# Mutating a nanobody against RIN2

The surface that this nanobody covered on human Ras and Rab interactor 2 (RIN2) combined β-strands, one side of a helix and an acidic loop. It offered hydrophobic side chains, exposed backbone and several charges.

Target sequence: FQNYLRVAFQEVNSGCTGKTLLVRPYITTEDVCQICAEKFKVGDPEEYSLFLFVDETWQQLAEDTYPQKIKAELHSRPQPHIFHFVYKRIKN

Starting nanobody: QLQLQESGPGLVKPSETLSLTCTVSGGSISSRTYYWGWIRQPPGKGLEWIGHIFYNGHTYYNPSLKDRVTISVDTSKNQFSLKLSSVTAADTAVYYCARHRGYVYGRIPEFDYRGQGTLVTVSS

This is the structural model for those sequences.
Amino acid sequence: FQNYLRVAFQEVNSGCTGKTLLVRPYITTEDVCQICAEKFKVGDPEEYSLFLFVDETWQQLAEDTYPQKIKAELHSRPQPHIFHFVYKRIKN
Amino acid sequence: QLQLQESGPGLVKPSETLSLTCTVSGGSISSRTYYWGWIRQPPGKGLEWIGHIFYNGHTYYNPSLKDRVTISVDTSKNQFSLKLSSVTAADTAVYYCARHRGYVYGRIPEFDYRGQGTLVTVSS
Repeated sequence: FQNYLRVAFQEVNSGCTGKTLLVRPYITTEDVCQICAEKFKVGDPEEYSLFLFVDETWQQLAEDTYPQKIKAELHSRPQPHIFHFVYKRIKN
Repeated sequence: QLQLQESGPGLVKPSETLSLTCTVSGGSISSRTYYWGWIRQPPGKGLEWIGHIFYNGHTYYNPSLKDRVTISVDTSKNQFSLKLSSVTAADTAVYYCARHRGYVYGRIPEFDYRGQGTLVTVSS
């Protein structure tokens, strides 16, 4: 449960793919980005980051944030919104 | 030691654009860890988060203000700025620049450094 994180990979002008990552509960955004760069085979990982998409808005996650904590907080709300973690290019 | 200092005009006419700059000293604005943000406190009211910018220019704004807000960063000057357009008397407040970490959704972020604040009065 807390050992899984669903991450979508979004590339310009192509469809979106997703993977469920097996992760430690205290994984950082930096570590998730490293896993994603390897799993999605990006050649220029410094041009990508993890984003939170919620309420039709994007928020780039800083390296020392904790996606599992963010997920737990969003799920705990009385009216939780649909949200996605998205590994995508920082520009665009 | 890291210090943040607000600068800009203290008096702005209604319908014009409020413009402030935050100068960061004692540390670099180029950070993959920290967000650089603006908050304000209207007289007799609580703090309101305006928005923030990451070192690479990515912004996130308070939804209630986003149509009027632009936050920019100039890493070569170690500065970031706020522009708030179409101001009214309701925009009179003490404005602070601040550094924070963590994501923002539906609440004011936890700041670790903040400027002294600058009063901006919107007056005809």

All structures and changes in binding described here were computed, and none was checked by experiment. Residues are numbered sequentially along each chain, not by an antibody scheme.

At the start, the binder's CDR1 met target loop residues A62 to D64, CDR2 lay against the strand carrying Q59 and Q60, and CDR3 reached the helix bearing I70 and E73. Each mutant was compared with the template, the best design up to that point.

## Y103K

Binder Y103, in CDR3, rested against target L52, I70 and E73 and hydrogen-bonded to E73. With Y103K in place, the binder was predicted to bind about as well as before, and the template was kept.

The lysine touched only target Q59, but the binder shifted. Its R32 gained hydrogen bonds to the backbone of target E46 and Y48, and its T33 gained one to E63. These may have offset the contacts lost here and elsewhere.

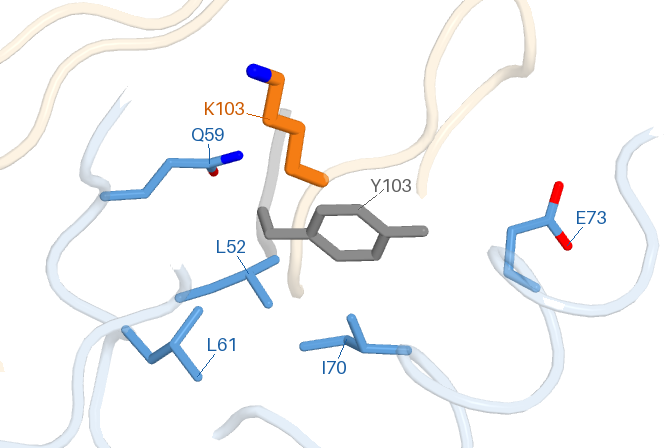
Y103K, with the old side chain in gray, the new one in orange, and target residues including L52, Q59, I70 and E73 in blue. Here and below, any dashes link polar atoms that lie close in one sampled model; some don't hold up in repeat predictions, and the text doesn't count them.

## R101H

Binder R101, in CDR3, formed a salt bridge with target D64. The modelled interaction was essentially unaffected by R101H, so arginine stayed.

The mutant could not be placed reliably on the target, and contacts therefore did not explain this tolerance.

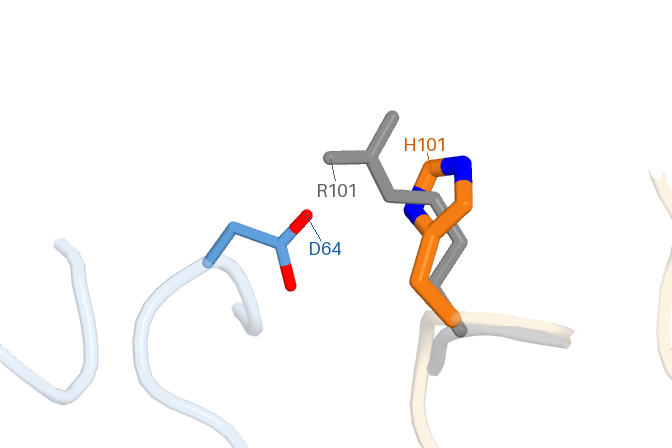
R101H beside target D64.

## Y103F

Y103F removed the hydroxyl that linked binder Y103 to target E73, leaving the ring that touched L52 and I70. The target was predicted to find this mutant a tighter partner, and it became the template.

The phenylalanine lay against target L52, Q59 and I70, while binder T33 lost contact with target D64. A plain ring probably suited these hydrophobic neighbors: a partly buried hydroxyl can cost more in lost hydration than its hydrogen bond repays.

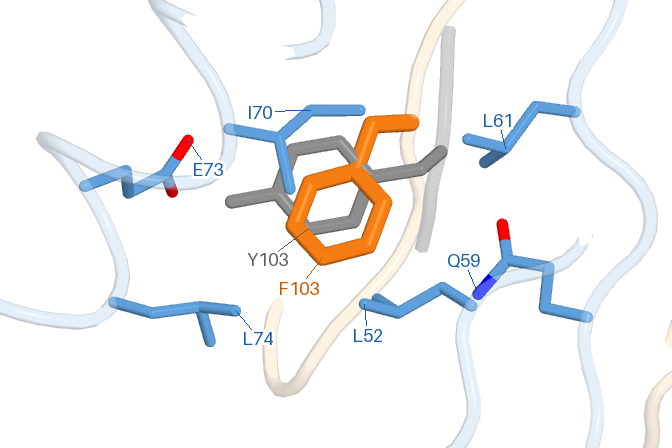
Y103F among target L52, Q59, I70 and E73.

## F103E

F103E put a carboxylate where the binder's ring had touched target L52, Q59 and I70. With it in place, the binder was expected to bind far worse, and F103 was retained.

No dependable pose emerged. A negative charge was probably unwelcome beside both hydrophobic residues and target E73, whereas lysine, long and positive, had been tolerated.

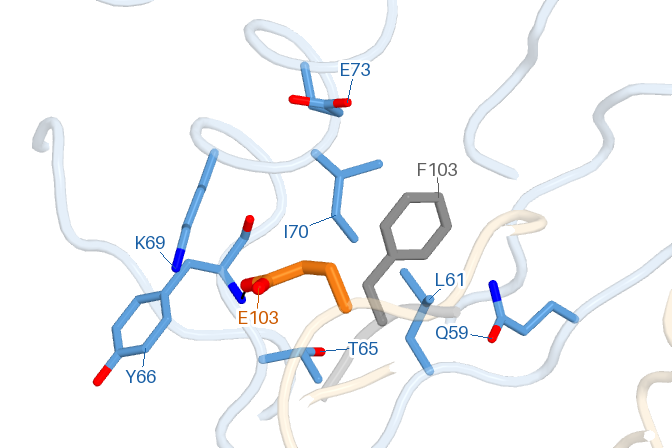
F103E with target Q59, L61, K69, I70 and E73.

## R32N

Binder R32, in CDR1, held target E63 through packing, a salt bridge and a hydrogen bond between their backbones. The computed interaction suffered greatly with R32N, and the mutation was dropped.

The mutant's pose was uncertain. Asparagine could in principle keep the backbone bond, so the loss of arginine's charge and reach was the likelier cause.

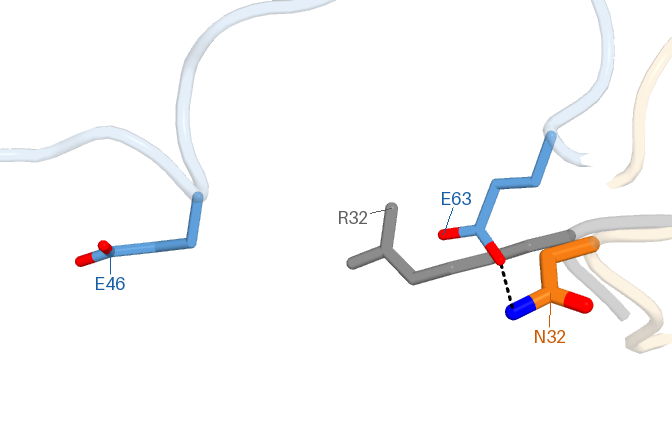
R32N near target E46 and E63.

## F54P

Binder F54, in CDR2, sat against target Q60 and A62. With F54P engineered in, the nanobody was predicted to be a much looser partner, and the template did not change.

There was no trustworthy pose to inspect. Proline removes both the aromatic ring and the backbone NH, so it may have cost packing and distorted CDR2.

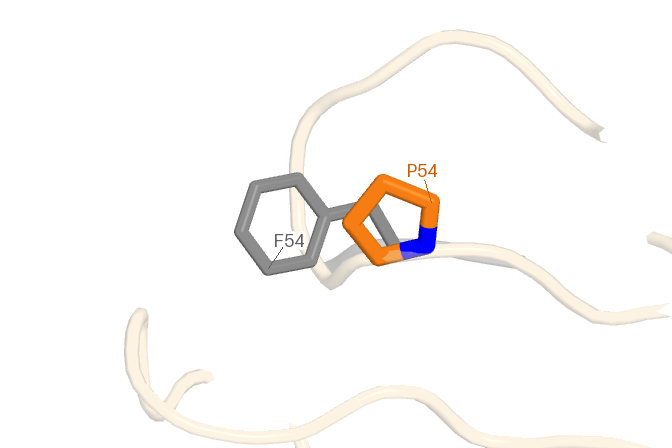
F54P with the old binder laid onto the new pose and no target residue close enough to draw.

## F54Y

F54Y added a hydroxyl to the same binder ring over target Q60 and A62. With this mutation, the binder was predicted to bind better, and Y54 joined F103 in the template.

The tyrosine kept the same partners. Elsewhere, binder T33 regained target D64, and binder F103 traded contact with target Q59 for E73. The hydroxyl may have suited the polar surroundings, but no new hydrogen bond accounted for the gain.

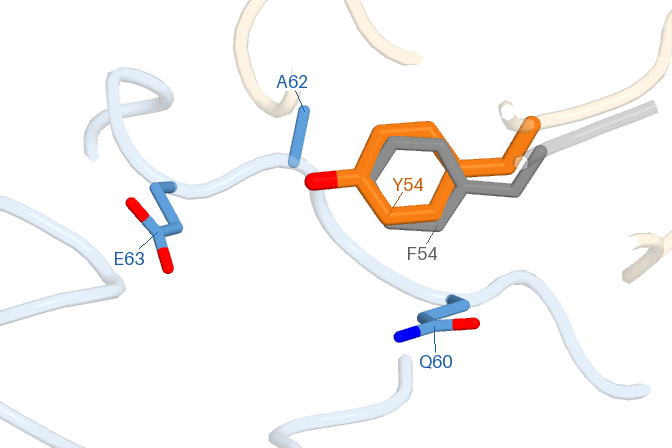
F54Y beside target Q60, A62 and E63.

## Y60L

Binder Y60, in CDR2, leaned on target Q59. The predicted interaction was little changed in the Y60L mutant, and tyrosine was kept.

Leucine touched Q59 too, suggesting that this contact did not require an aromatic ring.

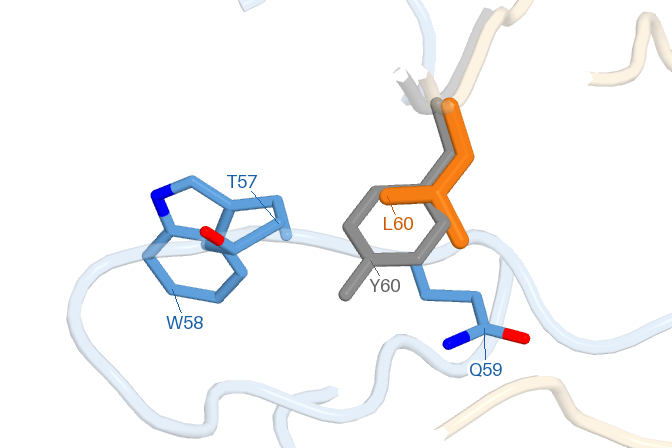
Y60L alongside target T57, W58 and Q59.

## N56V

Binder N56, in CDR2, hydrogen-bonded to target Q60. With N56V introduced, the target was expected to find the binder a looser partner, so the mutation was set aside.

Valine reached target I90 but could not bond to Q60. The hydrophobic contact apparently did not make up for the polar one.

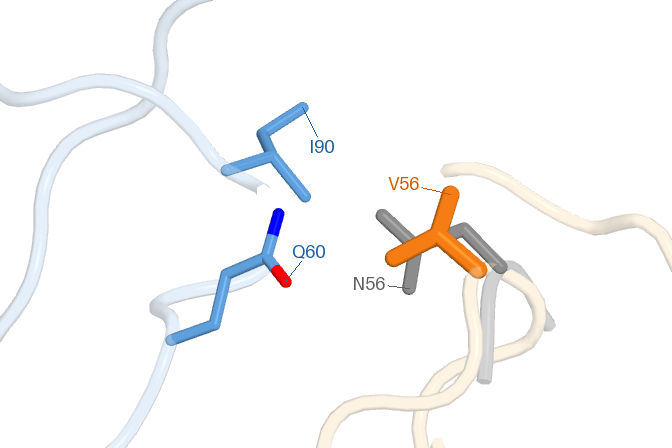
N56V with target Q60 and I90.

## N56A

N56A removed the binder amide that bonded to target Q60, leaving a methyl group. With alanine in place, the binder was predicted to bind worse, and the template stood.

Alanine only grazed target I90. Binder F103 picked up target Q59, and binder T33 lost target D64. As with valine, the missing bond to Q60 was the likely cost.

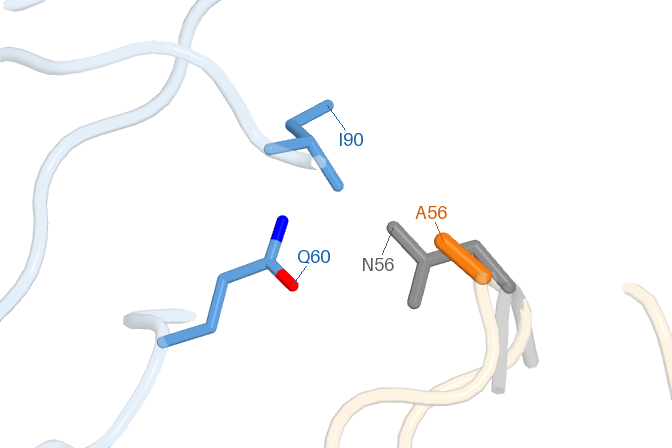
N56A with target Q60 and I90.

## N56T

N56T exchanged the same binder asparagine, the partner of target Q60, for a β-branched alcohol. The modelled interaction benefited greatly, and T56 was carried forward.

Threonine hydrogen-bonded to target Q60 and nestled against both Q60 and I90. Valine has nearly the same shape, so the comparison pointed to the hydroxyl: packing against I90 seemed to pay when the hydrogen bond was also preserved.

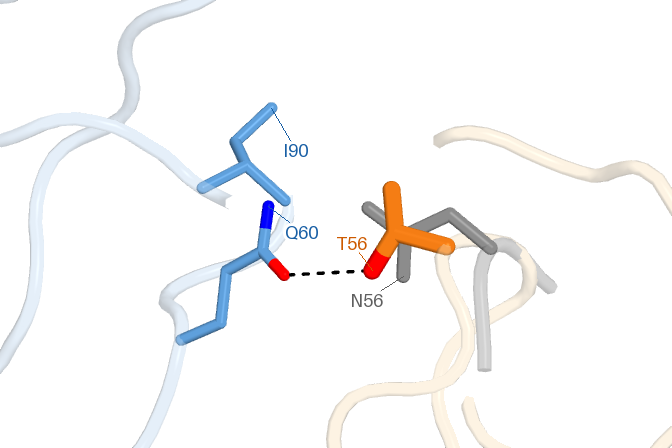
N56T with target Q60 and I90.

## R107W

Binder R107, in CDR3, made a salt bridge with target E73. The target was predicted to find the R107W mutant a roughly unchanged partner, and arginine remained.

Tryptophan lay against target E73 and R77. Binder F103 gained target L61, while binder Y105 stopped packing against target R77. The new packing may have balanced the lost salt bridge.

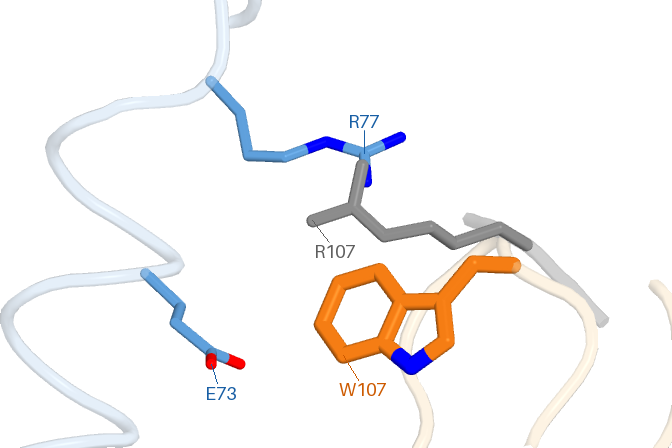
R107W next to target E73 and R77.

## Y105W

Binder Y105, in CDR3, touched target V54, D55, L74, R77 and H81. It hydrogen-bonded to D55 and H81 and, through its backbone, to R77. With Y105W in place, computed binding was about the same, so the template kept tyrosine.

Tryptophan preserved the packing and the backbone bond but lost the side-chain hydrogen bonds, and binder R107 lost its salt bridge to target E73. Either those polar contacts contributed little, or perhaps the larger ring compensated.

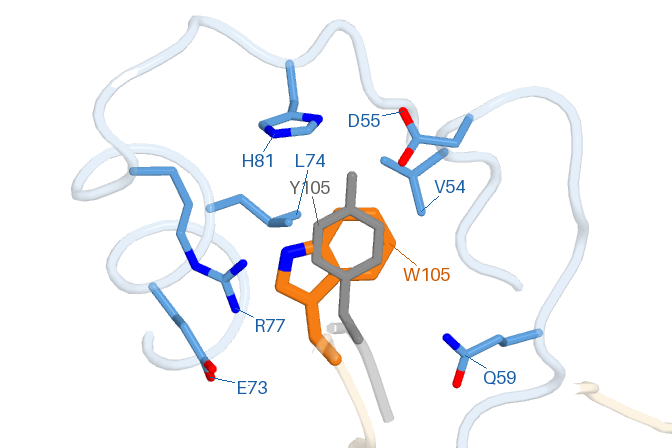
Y105W among target V54, D55, L74, R77 and H81.

## H58W

Binder H58, in CDR2, contacted target F51, W58 and Q60. The predicted interaction benefited from H58W, and this mutant became the template.

The tryptophan kept those contacts, extended to target K88 and hydrogen-bonded to the backbone of target I90. The larger indole probably covered the strand surface more fully while bringing its NH within reach of a carbonyl.

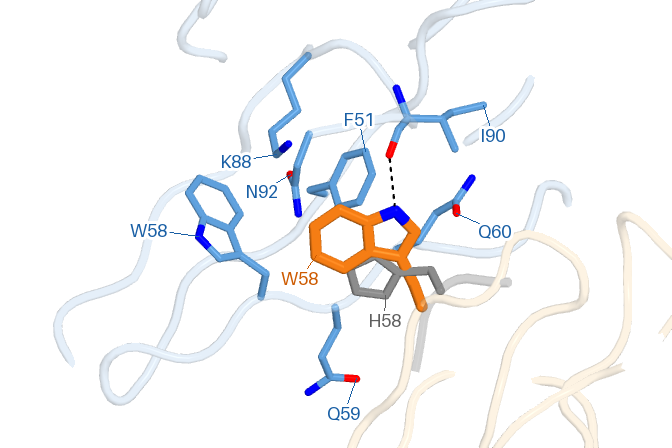
Binder mutation H58W with target F51, W58, Q60, K88 and I90.

## The design with F54Y, N56T, H58W and Y103F

The best design of the series carried these four mutations. It was predicted to bind far better than the starting nanobody, and its interface was modelled with confidence.

Final sequence: QLQLQESGPGLVKPSETLSLTCTVSGGSISSRTYYWGWIRQPPGKGLEWIGHIYYTGWTYYNPSLKDRVTISVDTSKNQFSLKLSSVTAADTAVYYCARHRGFVYGRIPEFDYRGQGTLVTVSS

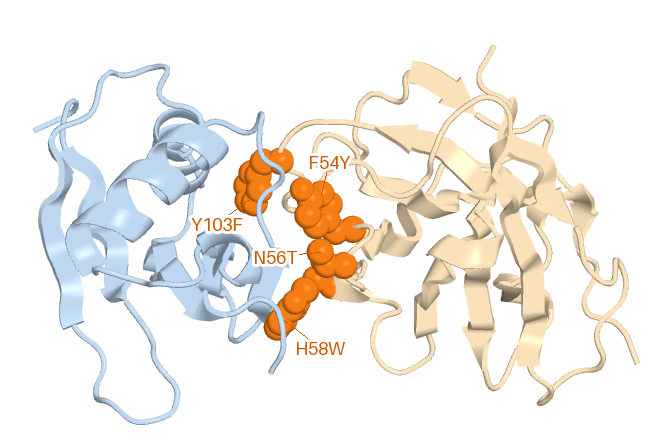
The final complex, with the target in pale blue, the binder in pale orange and the side chains that differ from the start as orange spheres.

## What RIN2 wanted from a binder

Along the target's strands, the predictions favored binder side chains that combined packing with a polar group: tyrosine at 54 over target Q60 and A62, threonine at 56 between Q60 and I90, and tryptophan at 58 spanning F51 and K88. In CDR3, they favored phenylalanine at 103 against target L52 and I70, and accepted either tyrosine or tryptophan at 105.

At the acidic loop, they preferred arginine at binder position 32, facing target E63. Binder Y35 hydrogen-bonded to the target backbone nearby but was never varied. Binder positions 60, 101 and 107 each tolerated the one alternative tried.

The binder changes to avoid, according to the predictions, were a negative charge at 103, proline at 54, a short neutral residue such as asparagine at 32, and a side chain at 56 unable to hydrogen-bond to target Q60.